The target is the HPr-rel-A system PqqD family protein from Ignavibacteria, possibly one domain of it.

Target sequence: MVNFIIPENIAISESGFLFLAGTGETFTLNQIGKEIFNLIRSKSSEEEIINSIVNDYDIDKATAHKDFADFISQLKHYSILKEA
Starting antibody, heavy and light variable domains, numbered sequentially along each chain: VH: QVQLVQSGAEVKKPGSSVKVSCKASGGNFSIFIISWVRQAPGQGLEWMGWIYILDGITNYAQKFQGRVIITADESSNTAYMELNSLKSEDTAVYYCAKVLQLYLSSGIIIRYIIPDIWGQGTMVTVSS VL: DIVLTQTPLSLPVSLGDQASISCRSSQSLLNSSGDNRLHWYLQKPGQSPKLLIYKASNRASGVPDRFSGSGSGTDFTLKISRVEAEDLGVYFCSQSVSSSSITFGAGTKLELK

Predicted structure:
């Protein structure tokens, strides 16, 4: 089981804006990305996150898993989150 | 097709303030970051600060902290830079610029805090 | 502050020449994600700057492929394979390692012999 950690110094605004003062980058997450980010920060399991996405966006579970994996991969690439 | 058009040249006295406008057309202004950069005559470029339009979040260069105020009006697609307590060394062309932004495959917008699309510049002359 | 030193300060060329401009940084511009936060601009006389290259080697939209950037860490190069008249002007390197401290080189003037 893989756990994801969002560094303490990363904050997200209500609009989905992320500002990383030390890296010269900013990001804006869409609504589904904001939801995933907040669920990770609140320590939700991958299964709980996938179920939330399926329920909220009326998509099948396979699509939710793929979209989640792609999103996580990009956040890891930019050091917005890491594996524990 | 993003274009930025700035207000006209200004002549100011030391101790006064100037407010330069930057009107955007094209794109979605609300999700832009607008950066301000100045260039004194015959000199290089100097970054002043930026604003994320939608949230009003600003970041100022330490040199200008306390003297510069960057704001925006979403309804008019216009950003503003106000520089207070002007000195002769503030004589420069002031540029606004939209920061480079790209879409990732997941729908995330990433921005490298660097000017991409520039306004035409506004000459501000400070003399007594 | 990160200091960027450009060489040469003036580069006389003939049209069709290959041109090469150097930018050296006082500190590494390599960030934690492996990107070099060095960028190149062209400012033509009487005009605002135009972004040419971002993150050392990526051409900005609409920039011809005769422009290329290379380098890493502290040493960076902009090359123009065949200089055209519209390429004349002042070239600046810029760094954005931090979103709160952005600096520019002093410029290299590309001009006709």
């Amino acid at each position: 089981m893989v756990n994801f950690i969002i560094p303490e110094n990363i904050a997200i605004s209500e609009s989905g804006f992320l500002f990383l003062a030390g890296t010269g980058e900013t990001f804006t997450l869409n609504q589904i990305g904001k939801e995933i980010f907040n669920l990770i920060r609140s320590k939700s399991s991958e299964e709980e996150i996938i179920n939330s996405i399926v329920n909220d966006y009326d998509i099948d579970k396979a699509t939710a898993h793929k979209d989640f994996a792609d999103f996580i991969s990009q956040l890891k690439h930019y050091s917005i989150l890491k594996e524990a | 097709q993003v274009q930025l058009v700035q207000s006209g040249a200004e002549v100011k006295k030391p101790g006064s303030s100037v407010k330069v406008s930057c009107k955007a057309s094209g794109g979605n202004f609300s999700i832009f970051i607008i950066s301000w950069v100045r260039q004194a005559p015959g000199q290089g470029l100097e970054w002043m600060g930026w604003i994320y339009i939608l949230d009003g979040i600003t970041n100022y260069a330490q040199k200008f902290q306390g003297r510069v105020i960057i704001t925006a009006d979403e309804s008019s697609n216009t950003a503003y830079m106000e520089l207070n307590s002007l000195k002769s060394e503030d004589t420069a062309v002031y540029y606004c610029a939209k920061v480079l932004q790209l879409y990732l495959s997941s729908g995330i917008i990433i921005r490298y805090i660097i000017p991409d699309i520039w306004g035409q510049g506004t000459m501000v002359t400070v003399s007594s | 502050d990160i200091v960027l030193t450009q060489t040469p300060l003036s580069l006389p060329v003939s049209l069709g020449d290959q041109a090469s401009i150097s930018c050296r940084s006082s500190q590494s511009l390599l960030n934690s994600s492996g990107d070099n936060r060095l960028h190149w601009y062209l400012q033509k006389p009487g005009q605002s700057p135009k972004l040419l290259i971002y993150k050392a080697s990526n051409r900005a939209s609409g920039v011809p492929d005769r422009f290329s950037g290379s380098g890493s860490g502290t040493d960076f190069t902009l090359k123009i394979s065949r200089v055209e008249a519209e390429d004349l002007g002042v070239y600046f390197c810029s760094q954005s390692v931090s979103s709160s401290s952005i600096t520019f080189g002093a410029g290299t003037k590309l001009e006709l012999k």

Every structure and every binding outcome below is computed from modelled interfaces; none has been measured.

Trial 1 makes the mutation light S96D in CDR-L3, on the starting antibody, which is the first running best. The mutant is predicted to bind more weakly. Light S96 sits loosely near target T23 and G24, and D96 makes no steady contact with the target. Losses also appear on the heavy chain: the backbone of S106 gives up its hydrogen bond to target Q74, and I113 loses both its backbone pairing with G24 and its packing on T26. A likely reason is charge, since the new acid joins a region that already holds target E25 and light D35. The running best is unchanged.

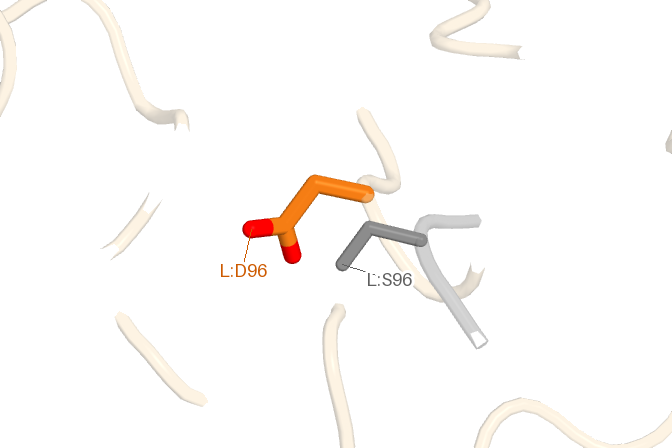
Close-up of light S96D, with the old side chain in gray and the new one in orange; target residues would be blue, but none is close enough to be drawn. Here and below, any dashes link polar atoms that lie close in one sampled model; the discussion ignores those that don't recur across predictions.

Trial 2 combines heavy S105G + I109T + I113E, all in CDR-H3. Together they are predicted to bind more weakly than the running best. S105 loses its hydrogen bond to target Q74 when it becomes glycine. T109 keeps the backbone pairing with T28 but not the packing that I109 had there. E113 packs on G24, where I113 had paired with G24 through its backbone and packed on T26. Some contacts appear nearby, including a backbone pairing between heavy G107 and target N30, but S106 loses its hydrogen bonds to Q74. The losses plausibly outweigh the gains, though the trial cannot say which mutation costs most. None is kept.

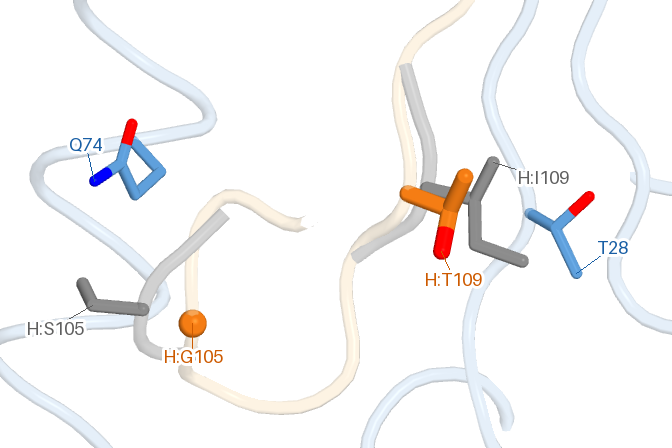
Close-up of heavy I109T and S105G, with target T28 and Q74.

Trial 3 joins heavy I108N + I110T to light S99N. The triple mutant is predicted to bind much more weakly, and the model no longer settles on a trustworthy arrangement, so the new contacts cannot be read. In the running best, I108 packs on target F27, L29 and F71, and I110 packs on E25, F27 and Y78. Light S99 packs on F19 and pairs with A21 through its backbone. Putting two polar side chains against this greasy surface is a reasonable suspect, but the three mutations are not separated. All are dropped.

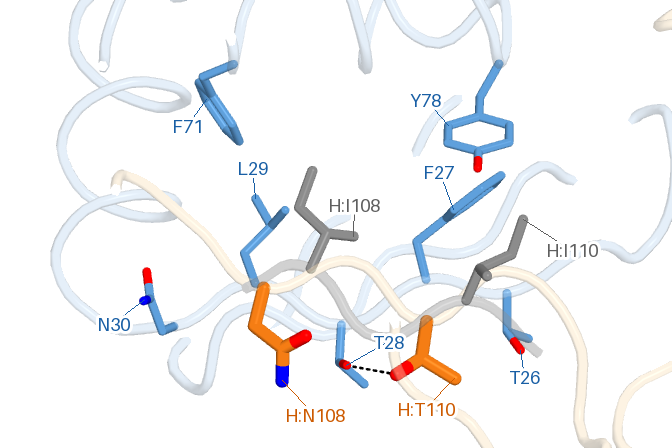
Close-up of heavy I108N and I110T, with target T26, F27, T28, L29, N30, F71 and Y78.

Trial 4 pairs heavy Y52R in CDR-H2 with light S32T in CDR-L1. The prediction is much weaker binding, again with no reliable placement. Heavy Y52 packs its aromatic ring on target F17, while light S32 only grazes S79. The arginine is the likelier problem, because it puts a positive charge where an aromatic ring had met a phenylalanine. That remains an inference, as the two mutations were made together. The running best stays as it was.

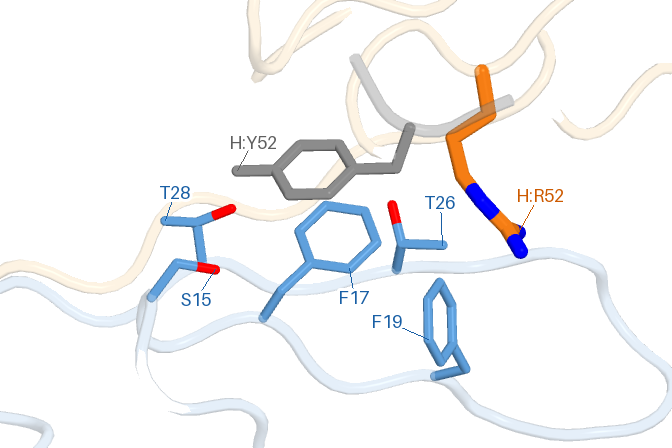
Close-up of heavy Y52R, with target S15, F17, F19, T26 and T28.

Trial 5 is a single mutation, heavy L104S in CDR-H3, and it is predicted to bind much more weakly. L104 packs on target Q74 and Y78 in the running best; with serine there, the model finds no dependable interface. Because nothing else changes, the effect belongs to this position. The probable cause is the loss of a sizeable hydrophobic side chain, which the small, polar serine cannot replace. Leucine stays.

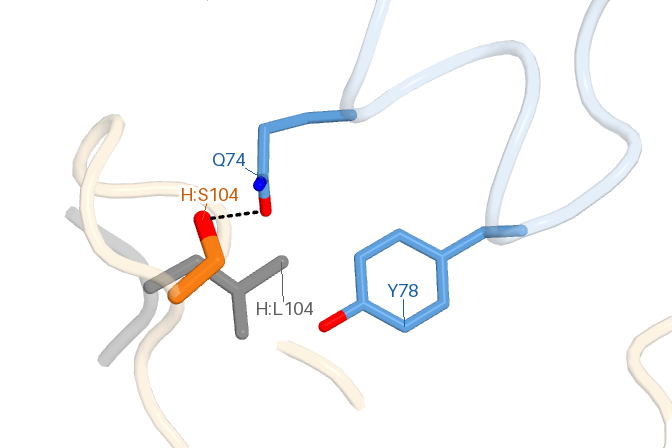
Close-up of heavy L104S, with target Q74 and Y78.

Trial 6 returns to that position with heavy L104V and adds heavy D55H in CDR-H2. Much weaker binding is predicted for the pair, and its interface is too uncertain to interpret. D55 hydrogen-bonds to target S13 and S15 in the running best, and L104 packs on Q74 and Y78. Valine is still hydrophobic but smaller than leucine, so reduced packing may contribute; the histidine could equally be at fault. Neither mutation is carried forward.

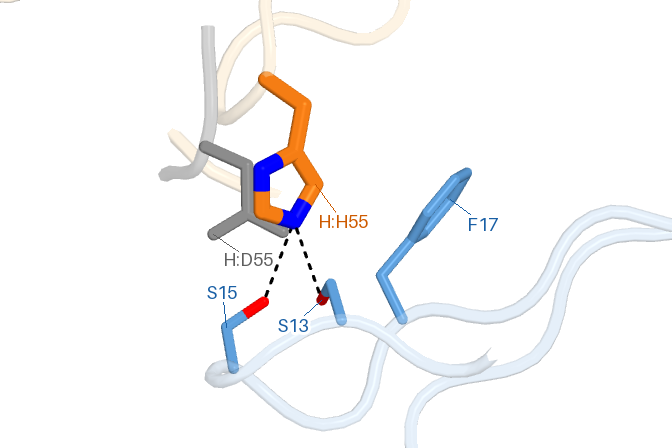
Close-up of heavy D55H, with target S13, S15 and F17.

Trial 7 brings together heavy D55R + light S98G + light S99F. This combination, too, is predicted to bind much more weakly, without a settled pose. Three existing contacts are put at risk: the hydrogen bonds from D55 to target S13 and S15, the one from the side chain of light S98 to the backbone of A21, and the S99 contacts with F19 and A21. Glycine has no side chain with which to keep the S98 bond, which is one plausible cost. How much each mutation matters is unknown, and the running best is retained.

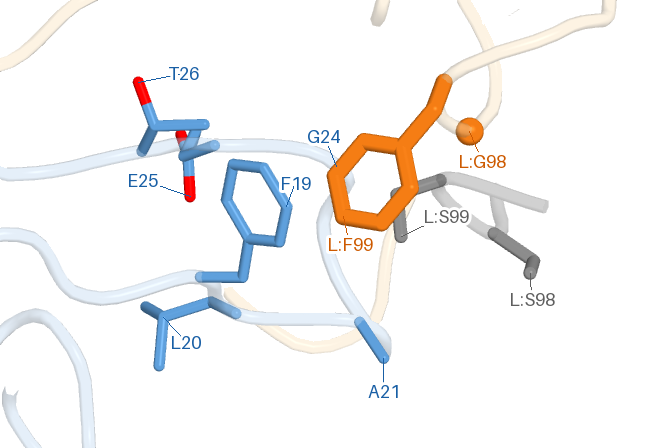
Close-up of light S99F and S98G, with target F19, L20, A21, G24, E25 and T26.

In trial 8, the mutations are heavy Y52W + light S99Q. The model predicts much weaker binding and cannot place the partners with confidence. Heavy Y52 had packed on target F17, and light S99 had packed on F19 while pairing with the backbone of A21. Tryptophan is aromatic like tyrosine, so a simple loss of aromatic character does not account for the result. The contacts leave it unexplained, and both mutations are set aside.

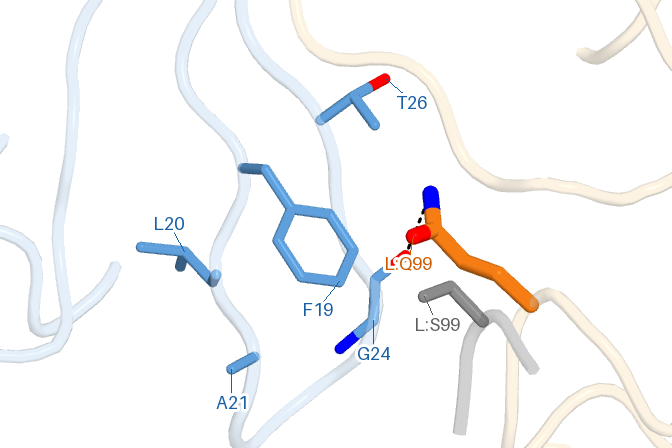
Close-up of light S99Q, with target F19, L20, A21, G24 and T26.

Trial 9 tests heavy S106I + I110P in CDR-H3. Binding is predicted to be much weaker, with no clear arrangement to inspect. In the running best, S106 hydrogen-bonds to target Q74 through both its backbone and its side chain, and I110 packs on E25, F27 and Y78. Isoleucine cannot supply the side-chain hydrogen bond, which may be part of the cost, but the proline is not tested separately. The running best does not move.

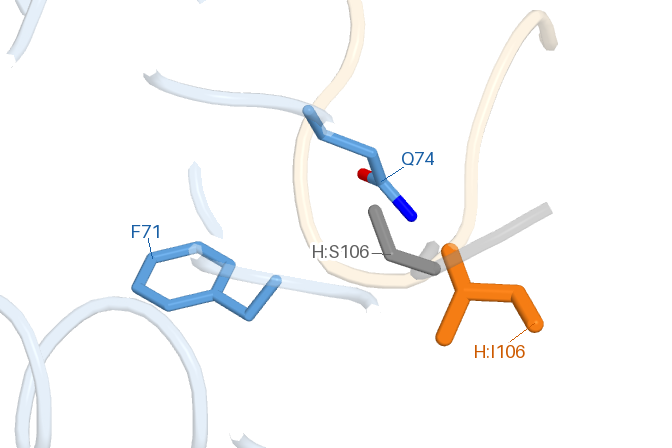
Close-up of heavy S106I, with target F71 and Q74.

Trial 10 changes one residue, heavy R111N in CDR-H3, and is predicted to bind more tightly. Both side chains hydrogen-bond to target T26 and T28, and both residues pair with the backbone of T26. N111 adds packing on T26 and a further hydrogen bond from its own backbone to T26. Some contacts vanish elsewhere: I33 with T26, I57 with F17, and S105 with Q74. A short, uncharged polar side chain may simply suit the two threonines better than a long, charged one. N111 is carried forward in the new running best.

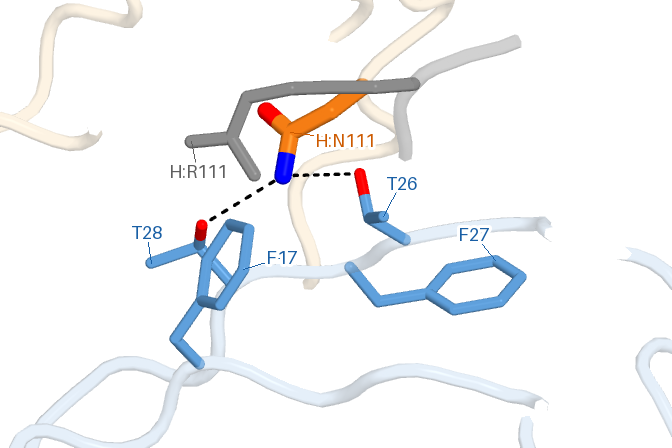
Close-up of heavy R111N, with target F17, T26, F27 and T28.

Trial 11 applies light S99A to this new running best. No real change in binding is predicted. S99 now lies close to target F19, G24 and T26 without a firm contact, and A99 packs on F19. The gain is small, as might be expected from so small a side chain. Serine is kept.

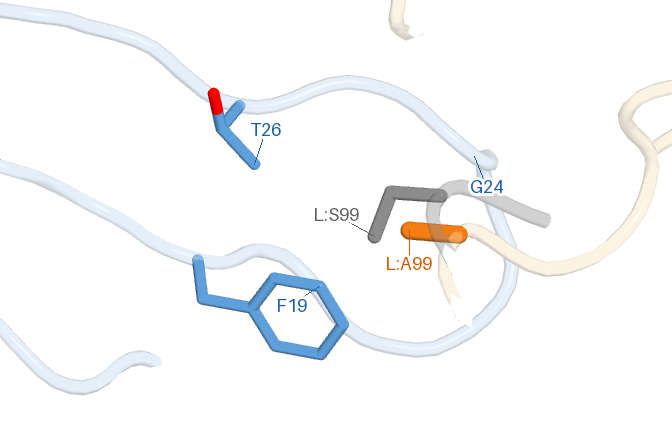
Close-up of light S99A, with target F19, G24 and T26.

Trial 12 isolates heavy I108N, one of the three mutations in trial 3. Here it is predicted to bind about as tightly as the running best. I108 packs on target F27, L29, F71 and L75; N108 keeps only the L29 packing but gains a side-chain hydrogen bond to the backbone of N30. Nearby, L104 gains packing on F27 and S105 regains its hydrogen bond to Q74. These gains may offset the lost hydrophobic contact. The result also suggests that I108N need not have caused the collapse in trial 3, although residue 111 differs between the two backgrounds. Isoleucine remains.

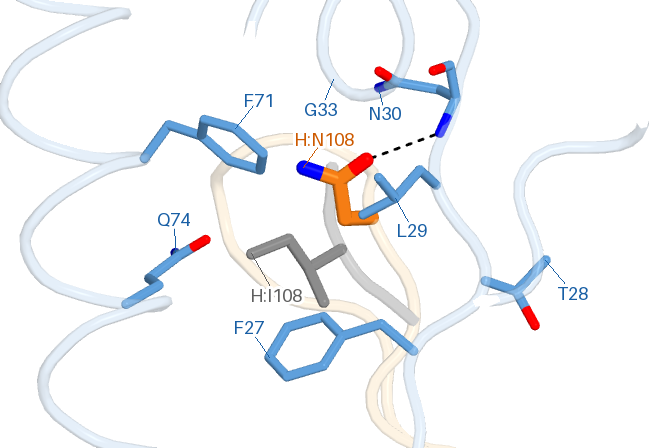
Close-up of heavy I108N, with target F27, T28, L29, N30, G33, F71 and Q74.

Trial 13 trims light S99 to glycine, S99G, and predicted binding is essentially level with the running best. The serine's loose approach to target F19, G24 and T26 shrinks to a light touch on G24. Since S99 had no firm contact here, there was probably little to lose. Serine stays in place.

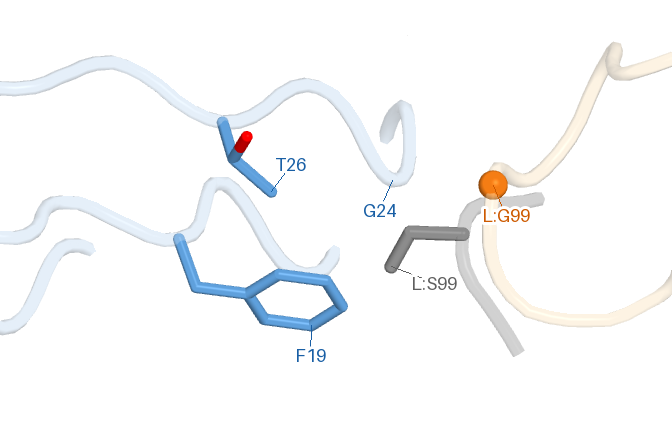
Close-up of light S99G, with target F19, G24 and T26.

Trial 14 combines heavy Y52F + I108E. The pair is predicted to bind much more weakly, this time with contacts that can be read. F52 still packs on target F17, as Y52 did. E108 keeps packing on L29 and F71 but loses F27 and L75, and the S106 hydrogen bond to Q74 disappears. A negative charge among hydrophobic target residues is the more likely cause, though the trial does not isolate it. Both mutations are left behind.

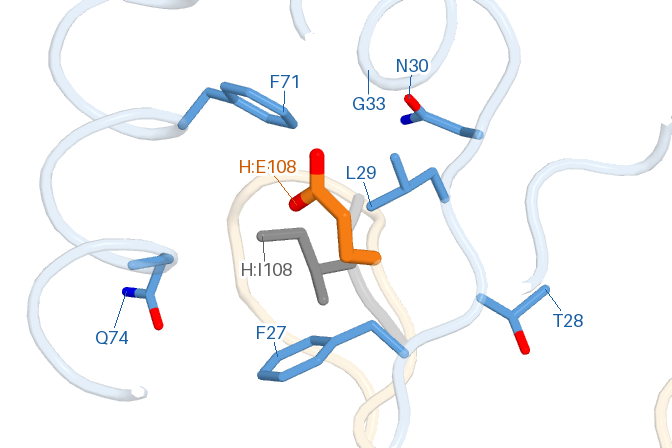
Close-up of heavy I108E, with target F27, T28, L29, N30, G33, F71 and Q74.

Trial 15 revisits the carried-forward asparagine with heavy N111Y, which is predicted to bind more weakly. Y111 keeps the backbone pairing with target T26 and packs on T26, F27 and T28, but the side-chain hydrogen bonds to T26 and T28 are gone. Packing by I109 on T28 and by I113 on T26 also goes, while Y52, I57 and S105 each gain a contact. The larger aromatic surface apparently does not repay the lost polar contacts. N111 stays.

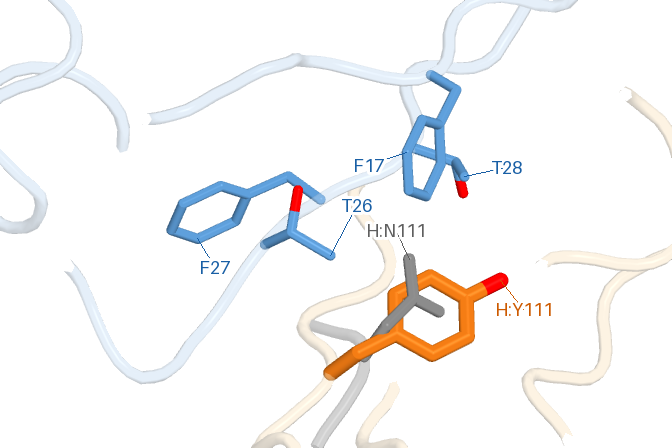
Close-up of heavy N111Y, with target F17, T26, F27 and T28.

Trial 16 unites heavy Y52F with light S33H + S99Y. The triple mutant is predicted to bind more tightly than the running best. F52 keeps the packing on target F17. Light H33 replaces a residue that merely brushed E25; it hydrogen-bonds to E25 and to the backbone of Y78, and packs on T23 and Y78. Y99 packs firmly on F19, G24 and T26, where S99 had only come near. The larger light-chain side chains probably help by filling space with real contacts, but the three contributions cannot be divided. F52, H33 and Y99 all enter the running best.

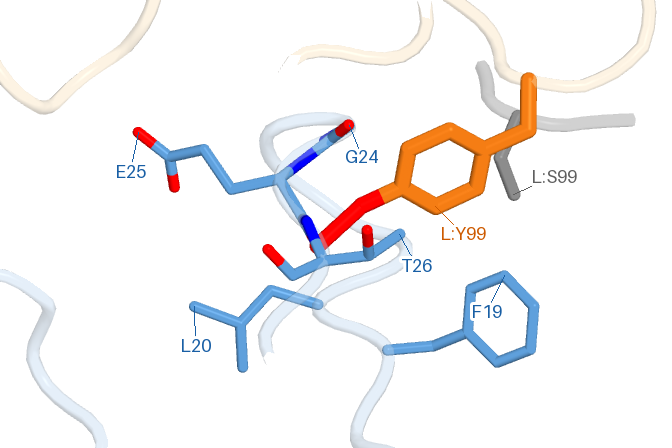
Close-up of light S99Y, with target F19, L20, G24, E25 and T26.

Trial 17 combines heavy L102E with light N31L, and tighter binding is predicted. Heavy residue 102 has no steady contact with the target before or after, so the contacts offer no explanation for any part it plays. Light N31 only skims target T23 and E25, whereas L31 packs on E25. H33 also gains packing on E25, and Y99 gains a backbone pairing with G24, while heavy I57 loses its packing on F19. The extra light-chain contact is a plausible source of the gain, not a proven one. E102 and L31 are both carried forward.

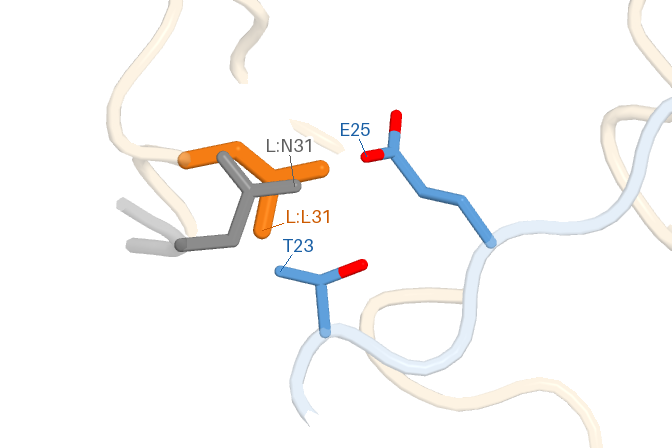
Close-up of light N31L, with target T23 and E25.

The overall best is therefore the design from trial 17. It carries heavy Y52F + L102E + R111N and light N31L + S33H + S99Y, and is predicted to bind far more tightly than the starting antibody, through an interface modelled with confidence.

Final design: VH: QVQLVQSGAEVKKPGSSVKVSCKASGGNFSIFIISWVRQAPGQGLEWMGWIFILDGITNYAQKFQGRVIITADESSNTAYMELNSLKSEDTAVYYCAKVLQEYLSSGIIINYIIPDIWGQGTMVTVSS VL: DIVLTQTPLSLPVSLGDQASISCRSSQSLLLSHGDNRLHWYLQKPGQSPKLLIYKASNRASGVPDRFSGSGSGTDFTLKISRVEAEDLGVYFCSQSVSYSSITFGAGTKLELK

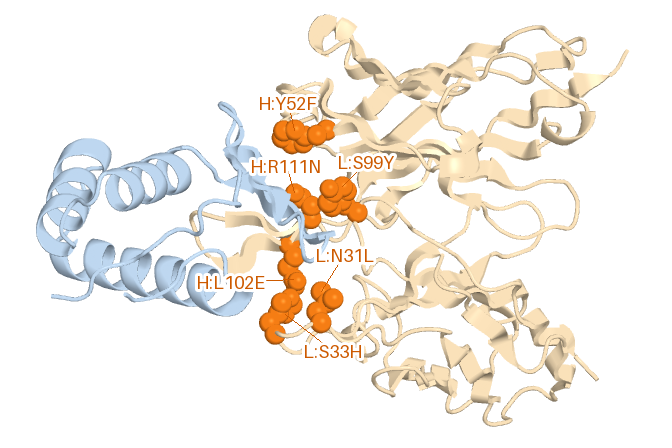
The whole final complex, with the target in pale blue, the binder in pale orange, and the side chains that differ from the start as orange spheres.

What the predictions favor is a binder that lays CDR-H3 along the target's strand, from T26 to N30, and closes around it with CDR-H2 and the light chain. In the final model, heavy G107, I109 and N111 pair through their backbones with target N30, T28 and T26. At 111, a short polar side chain is favored: asparagine beats arginine, and tyrosine falls behind asparagine.

Hydrophobic side chains suit the surface formed by target F27, L29, F71 and Y78. Heavy 104 calls for leucine most clearly, since serine alone is predicted to be very costly; valine failed only alongside D55H. At 108, isoleucine and asparagine come out level, while glutamate fared badly in a pair, so a negative charge there is best avoided. Isoleucine at 110 is the safer choice, though threonine and proline were tried only in combinations.

Heavy 52 should present an aromatic ring to target F17. Phenylalanine appears in the best design, but also in the failed pair with I108E, and neither arginine nor tryptophan was tested alone. Keeping aspartate at 55 preserves hydrogen bonds to S13 and S15; histidine and arginine appeared only in failed combinations.

On the light chain, side chains that reach E25 look useful: L31 packs on it, H33 hydrogen-bonds to it, and R37, never varied, forms a salt bridge with it. An added acid at 96 is predicted to hurt. At 99, serine, alanine and glycine are interchangeable in the trial 10 background, and tyrosine belongs to a successful trio. Asparagine, phenylalanine and glutamine there came only within failed combinations, so aromatic character alone is no guarantee. Testing the grouped mutations singly would settle most of these doubts.